# Mutating an antibody Fv against a Colwelliaceae DUF3718 protein

The binder covers a patch of helices and connecting loops, with a mix of aromatic, polar and basic side chains, on a DUF3718 domain-containing protein from unclassified Colwelliaceae. All structures here are models, and the effects on binding come from scoring them, not from measurement.

Target: MKFTKLSIIALLIGISPATFASQYKFVASDDHPLTKVCVAAVQDNLLRYTRTVKNNGFTYQVIANHLKCNEQNIADFAYSYNSLRTAKFINAYKKNPVSFTEIAQYVPADKAQDIVVIKVSSR

Starting Fv: VH: QVQLVESGGGVVQPGRSLRLSCAASGFTLSDYEMHWVRQAPGKGLEWVALIEYKRGEKYYSDSVKGRFTISRDNSKNTLYLQLKSLRPDDTAVYYCVGWNDIYPPGEFNHWGQGTLVTVSS VL: DIQMTQSPSSLSASIGDRVTITCRASRHIMNDLNWYQHKPGRAPKLLIYEASKLQAGVPSRFSGSGSGTDFTFTISSLQPEDFATYYCQQYLYVKFAFGGGTKVDIK

HC and LC mark the binder's heavy and light chains, each numbered sequentially. Every mutant is compared with its parent, the best design up to that point.

## HC D101S + HC Y103E + LC L92F

In CDR-H3, HC D101 grazes target Q61 and K95, and HC Y103 grazes K95. In CDR-L3, LC L92 rests against target L34 and F58. Predicted binding is far weaker, and the starting design stays the parent. The mutant cannot be placed reliably on the target, so no contacts are available to single out a cause.

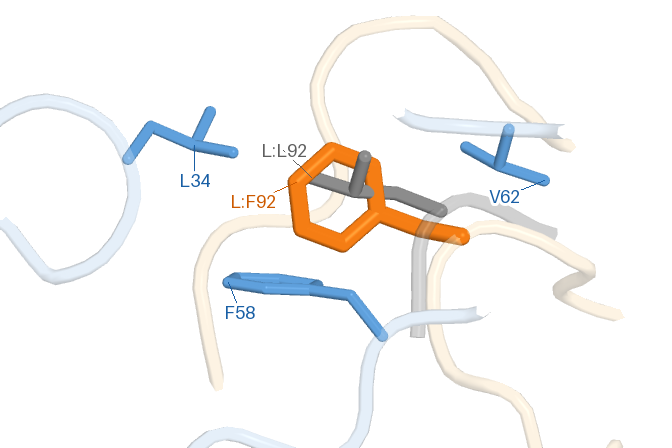
LC L92F near target L34, F58 and V62, with the old side chain gray, the new one orange and the target blue. These views use one predicted model apiece and draw its polar contacts as dashes; the text follows the consensus of the predictions, so the two can differ.

## HC E57D

HC E57, in CDR-H2, forms a salt bridge with target K54. With aspartate, predicted binding is stronger, and this mutant becomes the parent. D57 hydrogen-bonds to target Y60 instead. New hydrogen bonds also link HC E52 and the HC R55 backbone to target Y93, and the HC D101 backbone to target K95. The charge is the same, so the shorter side chain probably lets the heavy chain seat better.

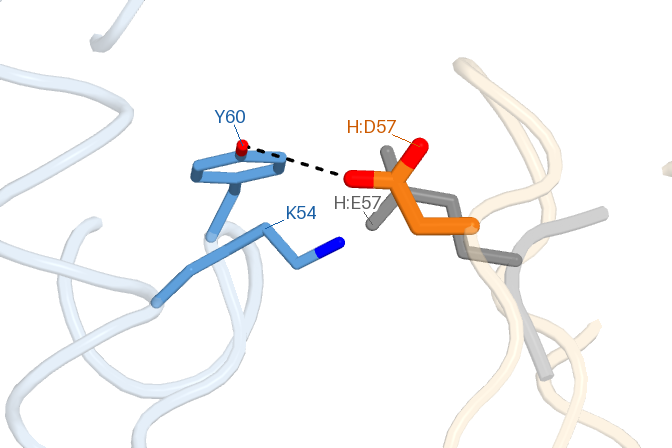
HC E57D with target K54 and Y60.

## HC K54I + HC D101L

HC K54, in CDR-H2, lies against target A92 and Y93. HC D101 now hydrogen-bonds to target H66 and, through its backbone, to K95. Predicted affinity increases, and both mutations are carried forward.

I54 keeps the lysine's partners, while L101 contacts target Q61, V62 and H66 and makes a backbone hydrogen bond to Q61. Removing charges from beside these uncharged surfaces may lower the cost of shedding water, though the gain cannot be assigned to either mutation.

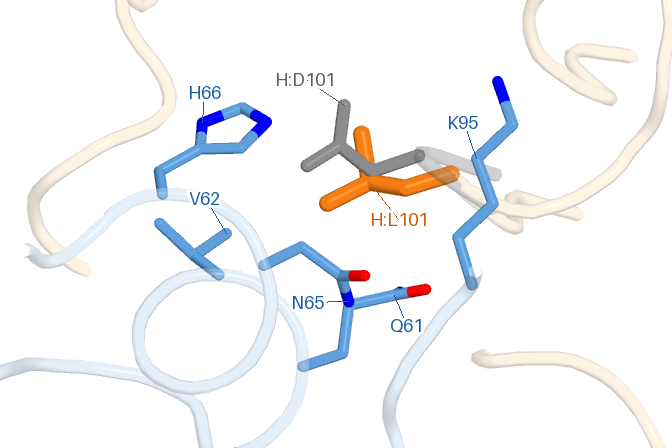
HC D101L among target Q61, V62, N65, H66 and K95.

## LC D32L

LC D32, in CDR-L1, sits against target H66 and hydrogen-bonds to it. The leucine mutant ranks better and takes over as parent. L32 still touches H66, although the hydrogen bond is gone and HC L101 and LC Y91 ease away from the histidine. A nonpolar cover for the ring is apparently worth more than a bond that requires partly burying a carboxylate.

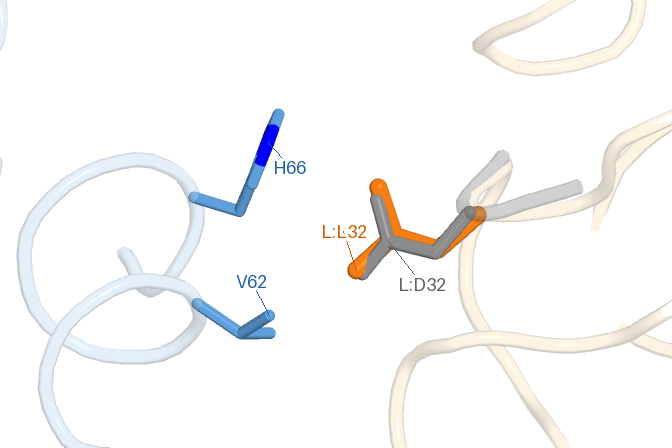
LC D32L beside target V62 and H66.

## LC Y93S

LC Y93, in CDR-L3, leans on target F58. Serine here reduces predicted binding and is not kept. It gains a hydrogen bond to the target G57 backbone but gives up F58, which suggests that the position needs enough side chain to cover that ring.

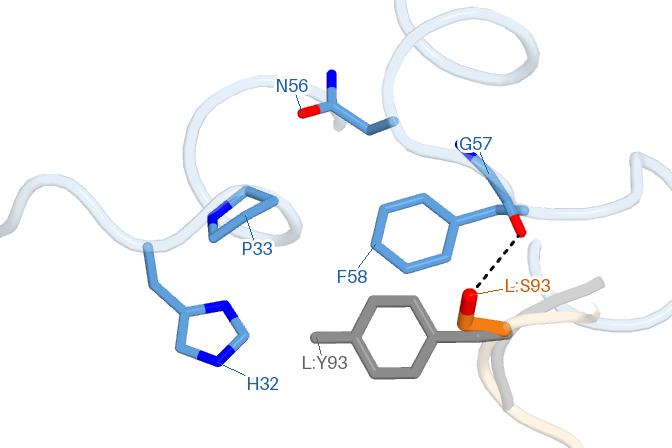
LC Y93S with target H32, P33, N56, G57 and F58.

## HC R55V + HC I102S + LC V94A

HC R55, in CDR-H2, touches target T50, Y60 and F89, and its backbone bonds to Y93. HC I102, in CDR-H3, meets target K95. LC V94, in CDR-L3, contacts target G57 and T59, with a backbone-to-backbone hydrogen bond to G57. Predicted binding is improved, and the triple mutant is the new parent.

V55 stays against Y60 and F89, S102 stays by K95, and A94 keeps the G57 bond while touching F58. HC Y59 gains a hydrogen bond to the target F58 backbone. Smaller side chains may allow a closer fit, but their separate contributions are unknown.

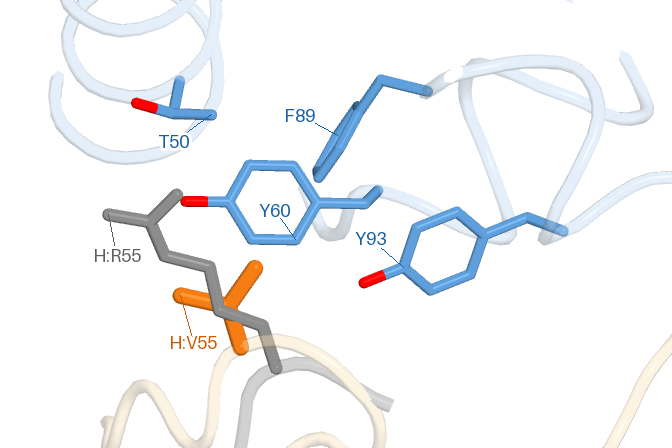
HC R55V with target T50, Y60, F89 and Y93.

## LC Y93E

Here glutamate replaces the tyrosine that rests on target F58. Predicted binding is essentially unchanged, so the parent stands. Unlike serine, E93 still reaches F58, presumably with its methylene groups. Reach seems to matter more than aromaticity.

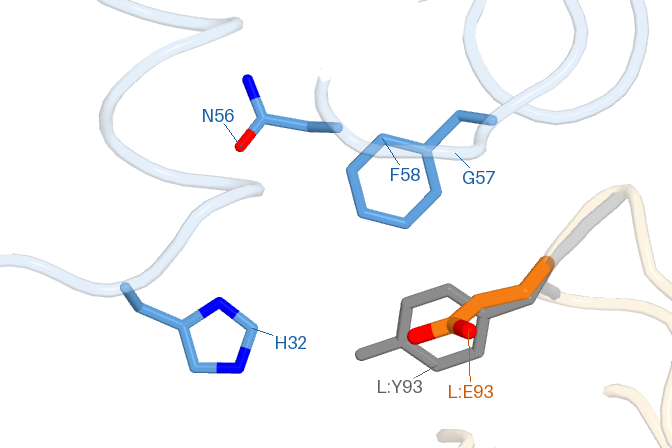
LC Y93E near target H32, N56, G57 and F58.

## HC W99I + LC Y91I

HC W99, in CDR-H3, makes a backbone hydrogen bond to target Q61, while LC Y91, in CDR-L3, only skims target V62 and H66. The pair is predicted to be harmful and is dropped. The isoleucines hardly reach Q61 and V62, the backbone bond disappears, and HC E33 loses its packing against Q61. Either aromatic residue may help support the loops around this helix.

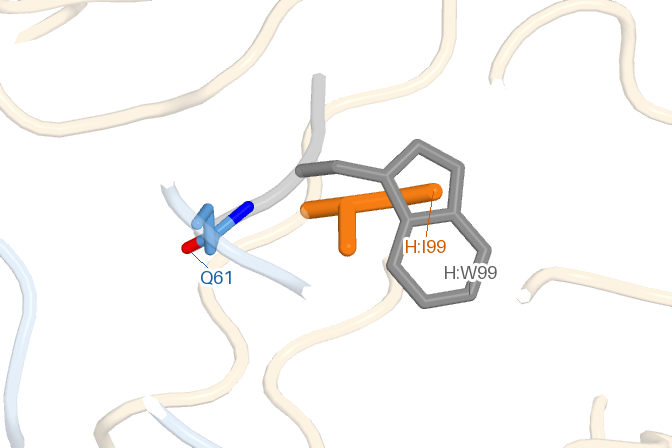
HC W99I next to target Q61.

## LC L92P + LC Y93W

LC L92 contacts target L34 and F58, and LC Y93 shares F58. The double mutant ranks far worse and is discarded. W93 spreads over target H32, P33, G57 and F58 and bonds to the N56 backbone, but P92 leaves L34 and only brushes F58 and V62. Lost leucine packing or a proline-constrained loop could outweigh the added contacts, although the tryptophan may also be responsible.

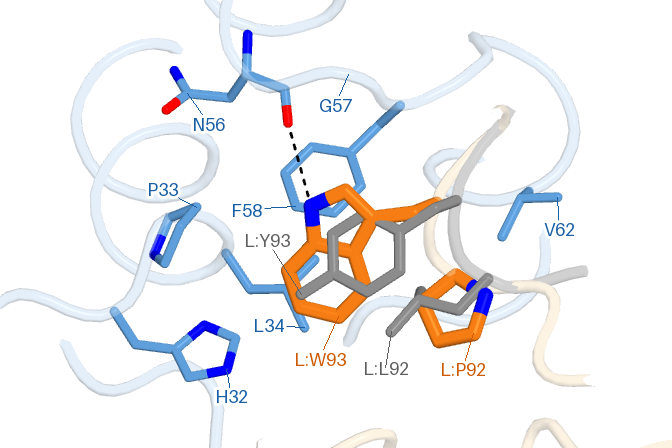
LC L92P + LC Y93W with target H32, P33, L34, N56, G57, F58 and V62.

## HC I54L

HC I54 lies on target A92 and Y93. Leucine is predicted to be harmless but offers no gain, so isoleucine stays. The contacts are the same, suggesting that this spot accepts either branching pattern.

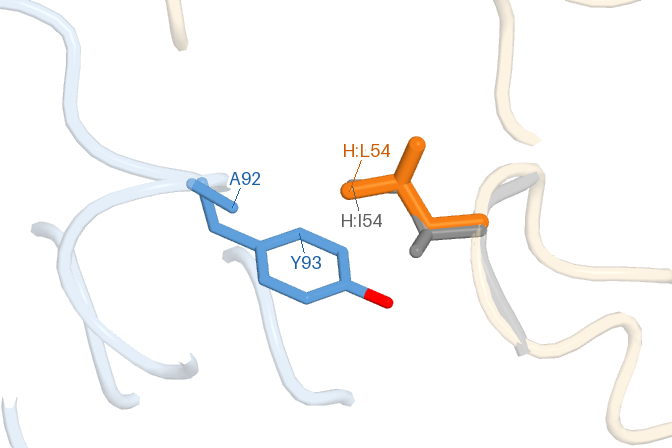
HC I54L against target A92 and Y93.

## HC D57N

HC D57 touches target K54 and Y60 and hydrogen-bonds to Y60. Predicted affinity holds about level with asparagine, and the parent is retained. N57 preserves the Y60 bond and the K54 contact, so the negative charge appears dispensable even beside a lysine.

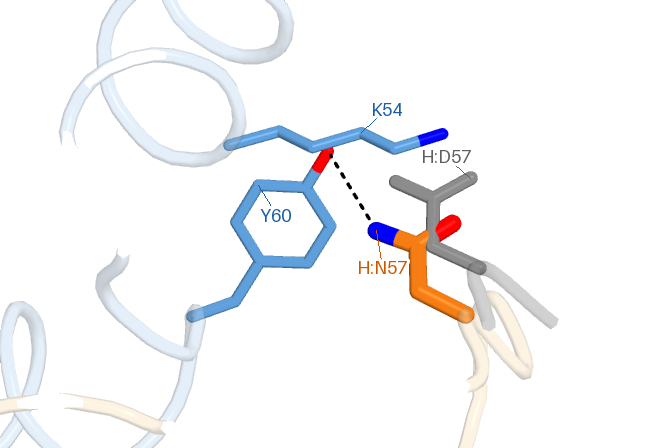
HC D57N with target K54 and Y60.

## HC K58E

HC K58, in CDR-H2, has only a glancing contact with target K54. Reversing its charge leaves predicted binding about the same, and the mutation is not adopted. E58 is equally remote, probably too far out for its charge to count.

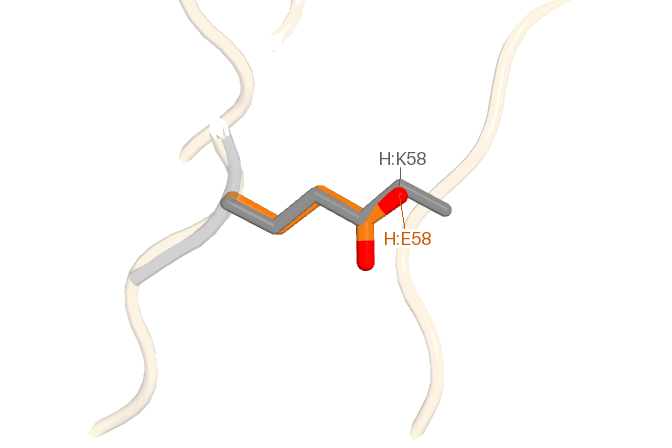
HC K58E, with no target residue near enough to draw.

## HC D57A + HC Y59F

Both CDR-H2 residues touch target K54. HC D57 also bonds to target Y60, while HC Y59 contacts target F58 and bonds to its backbone. The mutant ranks about level with the parent, which stays in place. A57 and F59 retain only the K54 contacts, so neither hydrogen bond looks essential. This fits the idea that the earlier gain at HC 57 comes from shortening the side chain.

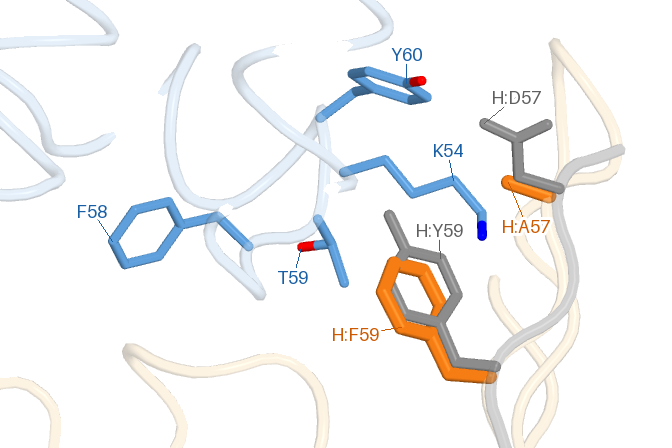
HC D57A + HC Y59F with target K54, F58, T59 and Y60.

## HC E33R

HC E33, in CDR-H1, contacts target T59 and Q61 and hydrogen-bonds to Q61. Predicted affinity decreases with arginine, so glutamate stays. R33 bonds to T59 but leaves Q61, HC W99 loses its backbone bond to Q61, and HC E52 switches hydrogen-bond partners. The longer, positive side chain likely upsets the polar network around that glutamine.

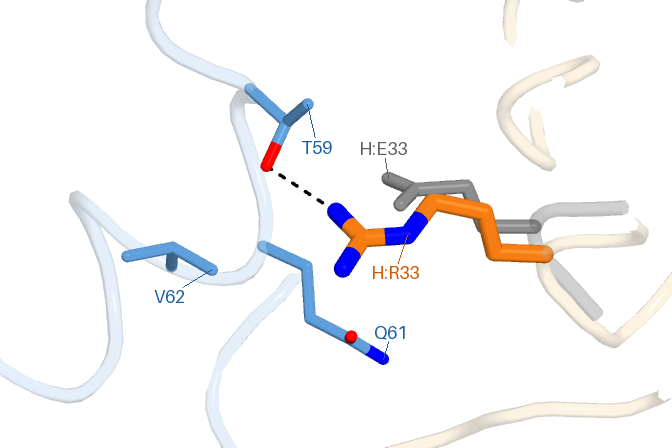
HC E33R with target T59, Q61 and V62.

## HC N100S + LC L32F

HC N100, in CDR-H3, lightly touches target Q61, and LC L32 covers target H66. Predicted binding is sharply reduced, and neither mutation is kept. S100 gains a hydrogen bond to Q61 and F32 reaches both V62 and H66, yet HC E33 loses its packing against target T59 and Q61. The bulkier ring might shift the interface, or N100 might help shape its loop, but the contacts do not explain so large a drop.

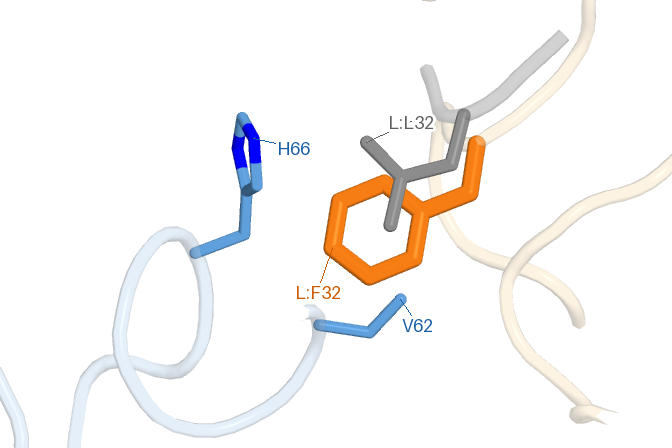
LC L32F beside target V62 and H66.

## HC L101Q

HC L101 contacts target Q61 and V62, with a backbone hydrogen bond to Q61. Glutamine makes no clear difference to predicted binding, and leucine remains. Q101 keeps the backbone bond and trades the V62 contact for a hydrogen bond to target H66. The exchange seems even, so this position need not be hydrophobic.

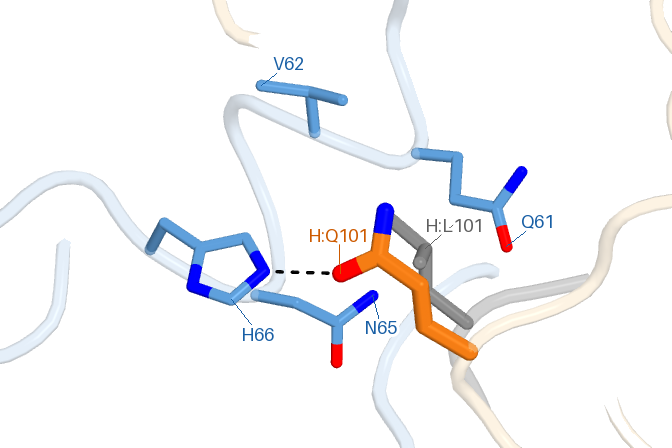
HC L101Q among target Q61, V62, N65 and H66.

## LC L92F

The leucine against target L34 and F58 again becomes phenylalanine, this time alone. Predicted binding is about unchanged, and the parent is kept. F92 touches the same nonpolar partners. This hints that the first mutant's poor showing stems from HC D101S or HC Y103E, although the parent differs.

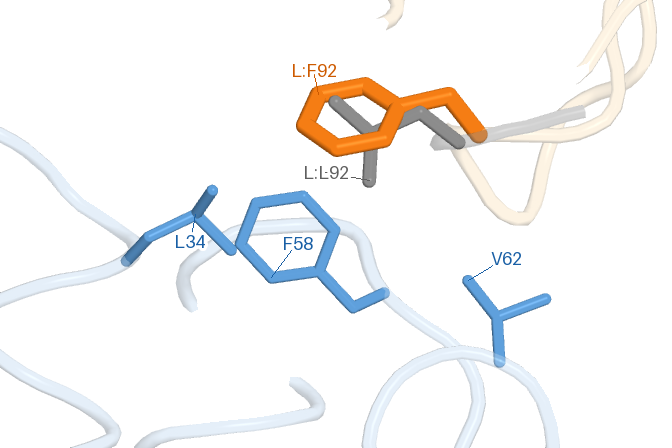
LC L92F with target L34, F58 and V62.

## Final design

The best design carries HC K54I + HC R55V + HC E57D + HC D101L + HC I102S + LC D32L + LC V94A. Its predicted binding is far stronger than that of the starting Fv, and its interface is modelled with confidence.

Final Fv: VH: QVQLVESGGGVVQPGRSLRLSCAASGFTLSDYEMHWVRQAPGKGLEWVALIEYIVGDKYYSDSVKGRFTISRDNSKNTLYLQLKSLRPDDTAVYYCVGWNLSYPPGEFNHWGQGTLVTVSS VL: DIQMTQSPSSLSASIGDRVTITCRASRHIMNLLNWYQHKPGRAPKLLIYEASKLQAGVPSRFSGSGSGTDFTFTISSLQPEDFATYYCQQYLYAKFAFGGGTKVDIK

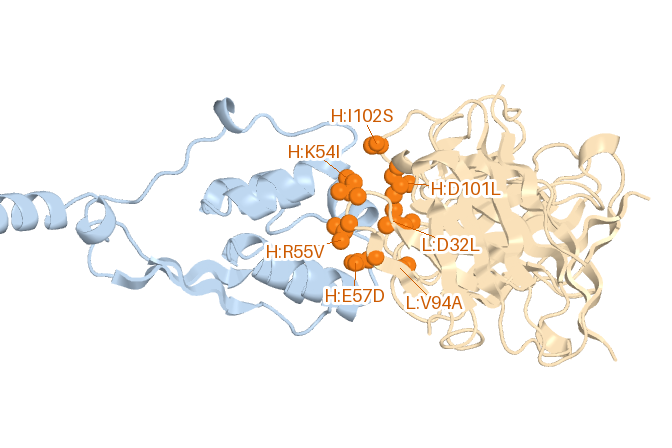
The final complex, with the target pale blue, the binder pale orange and side chains that differ from the start as orange spheres.

## What this target wants

The predictions favor nonpolar cover for the target's exposed rings. Target H66 suits leucine at LC 32 better than aspartate. Target L34 and F58 take leucine or phenylalanine at LC 92, supported by a side chain at LC 93 long enough to reach F58. Target Y60, F89, A92 and Y93 accommodate aliphatic residues at HC 54 and 55, although these enter only alongside other mutations.

The main polar anchors appear to be target Q61, held by HC E33 and the backbones of HC 99 and 101, and target G57, bonded to the LC 94 backbone. HC 57 does well with a short side chain, charged or not, and HC 101 accepts leucine or glutamine.

The predictions argue against arginine at HC 33 and serine at LC 93. They also disfavor HC W99I + LC Y91I, LC L92P + LC Y93W, HC N100S + LC L32F and the triple mutant containing HC D101S + HC Y103E, without isolating a culprit in any of them. An added hydrogen bond or a wider contact patch is not enough on its own to improve predicted binding.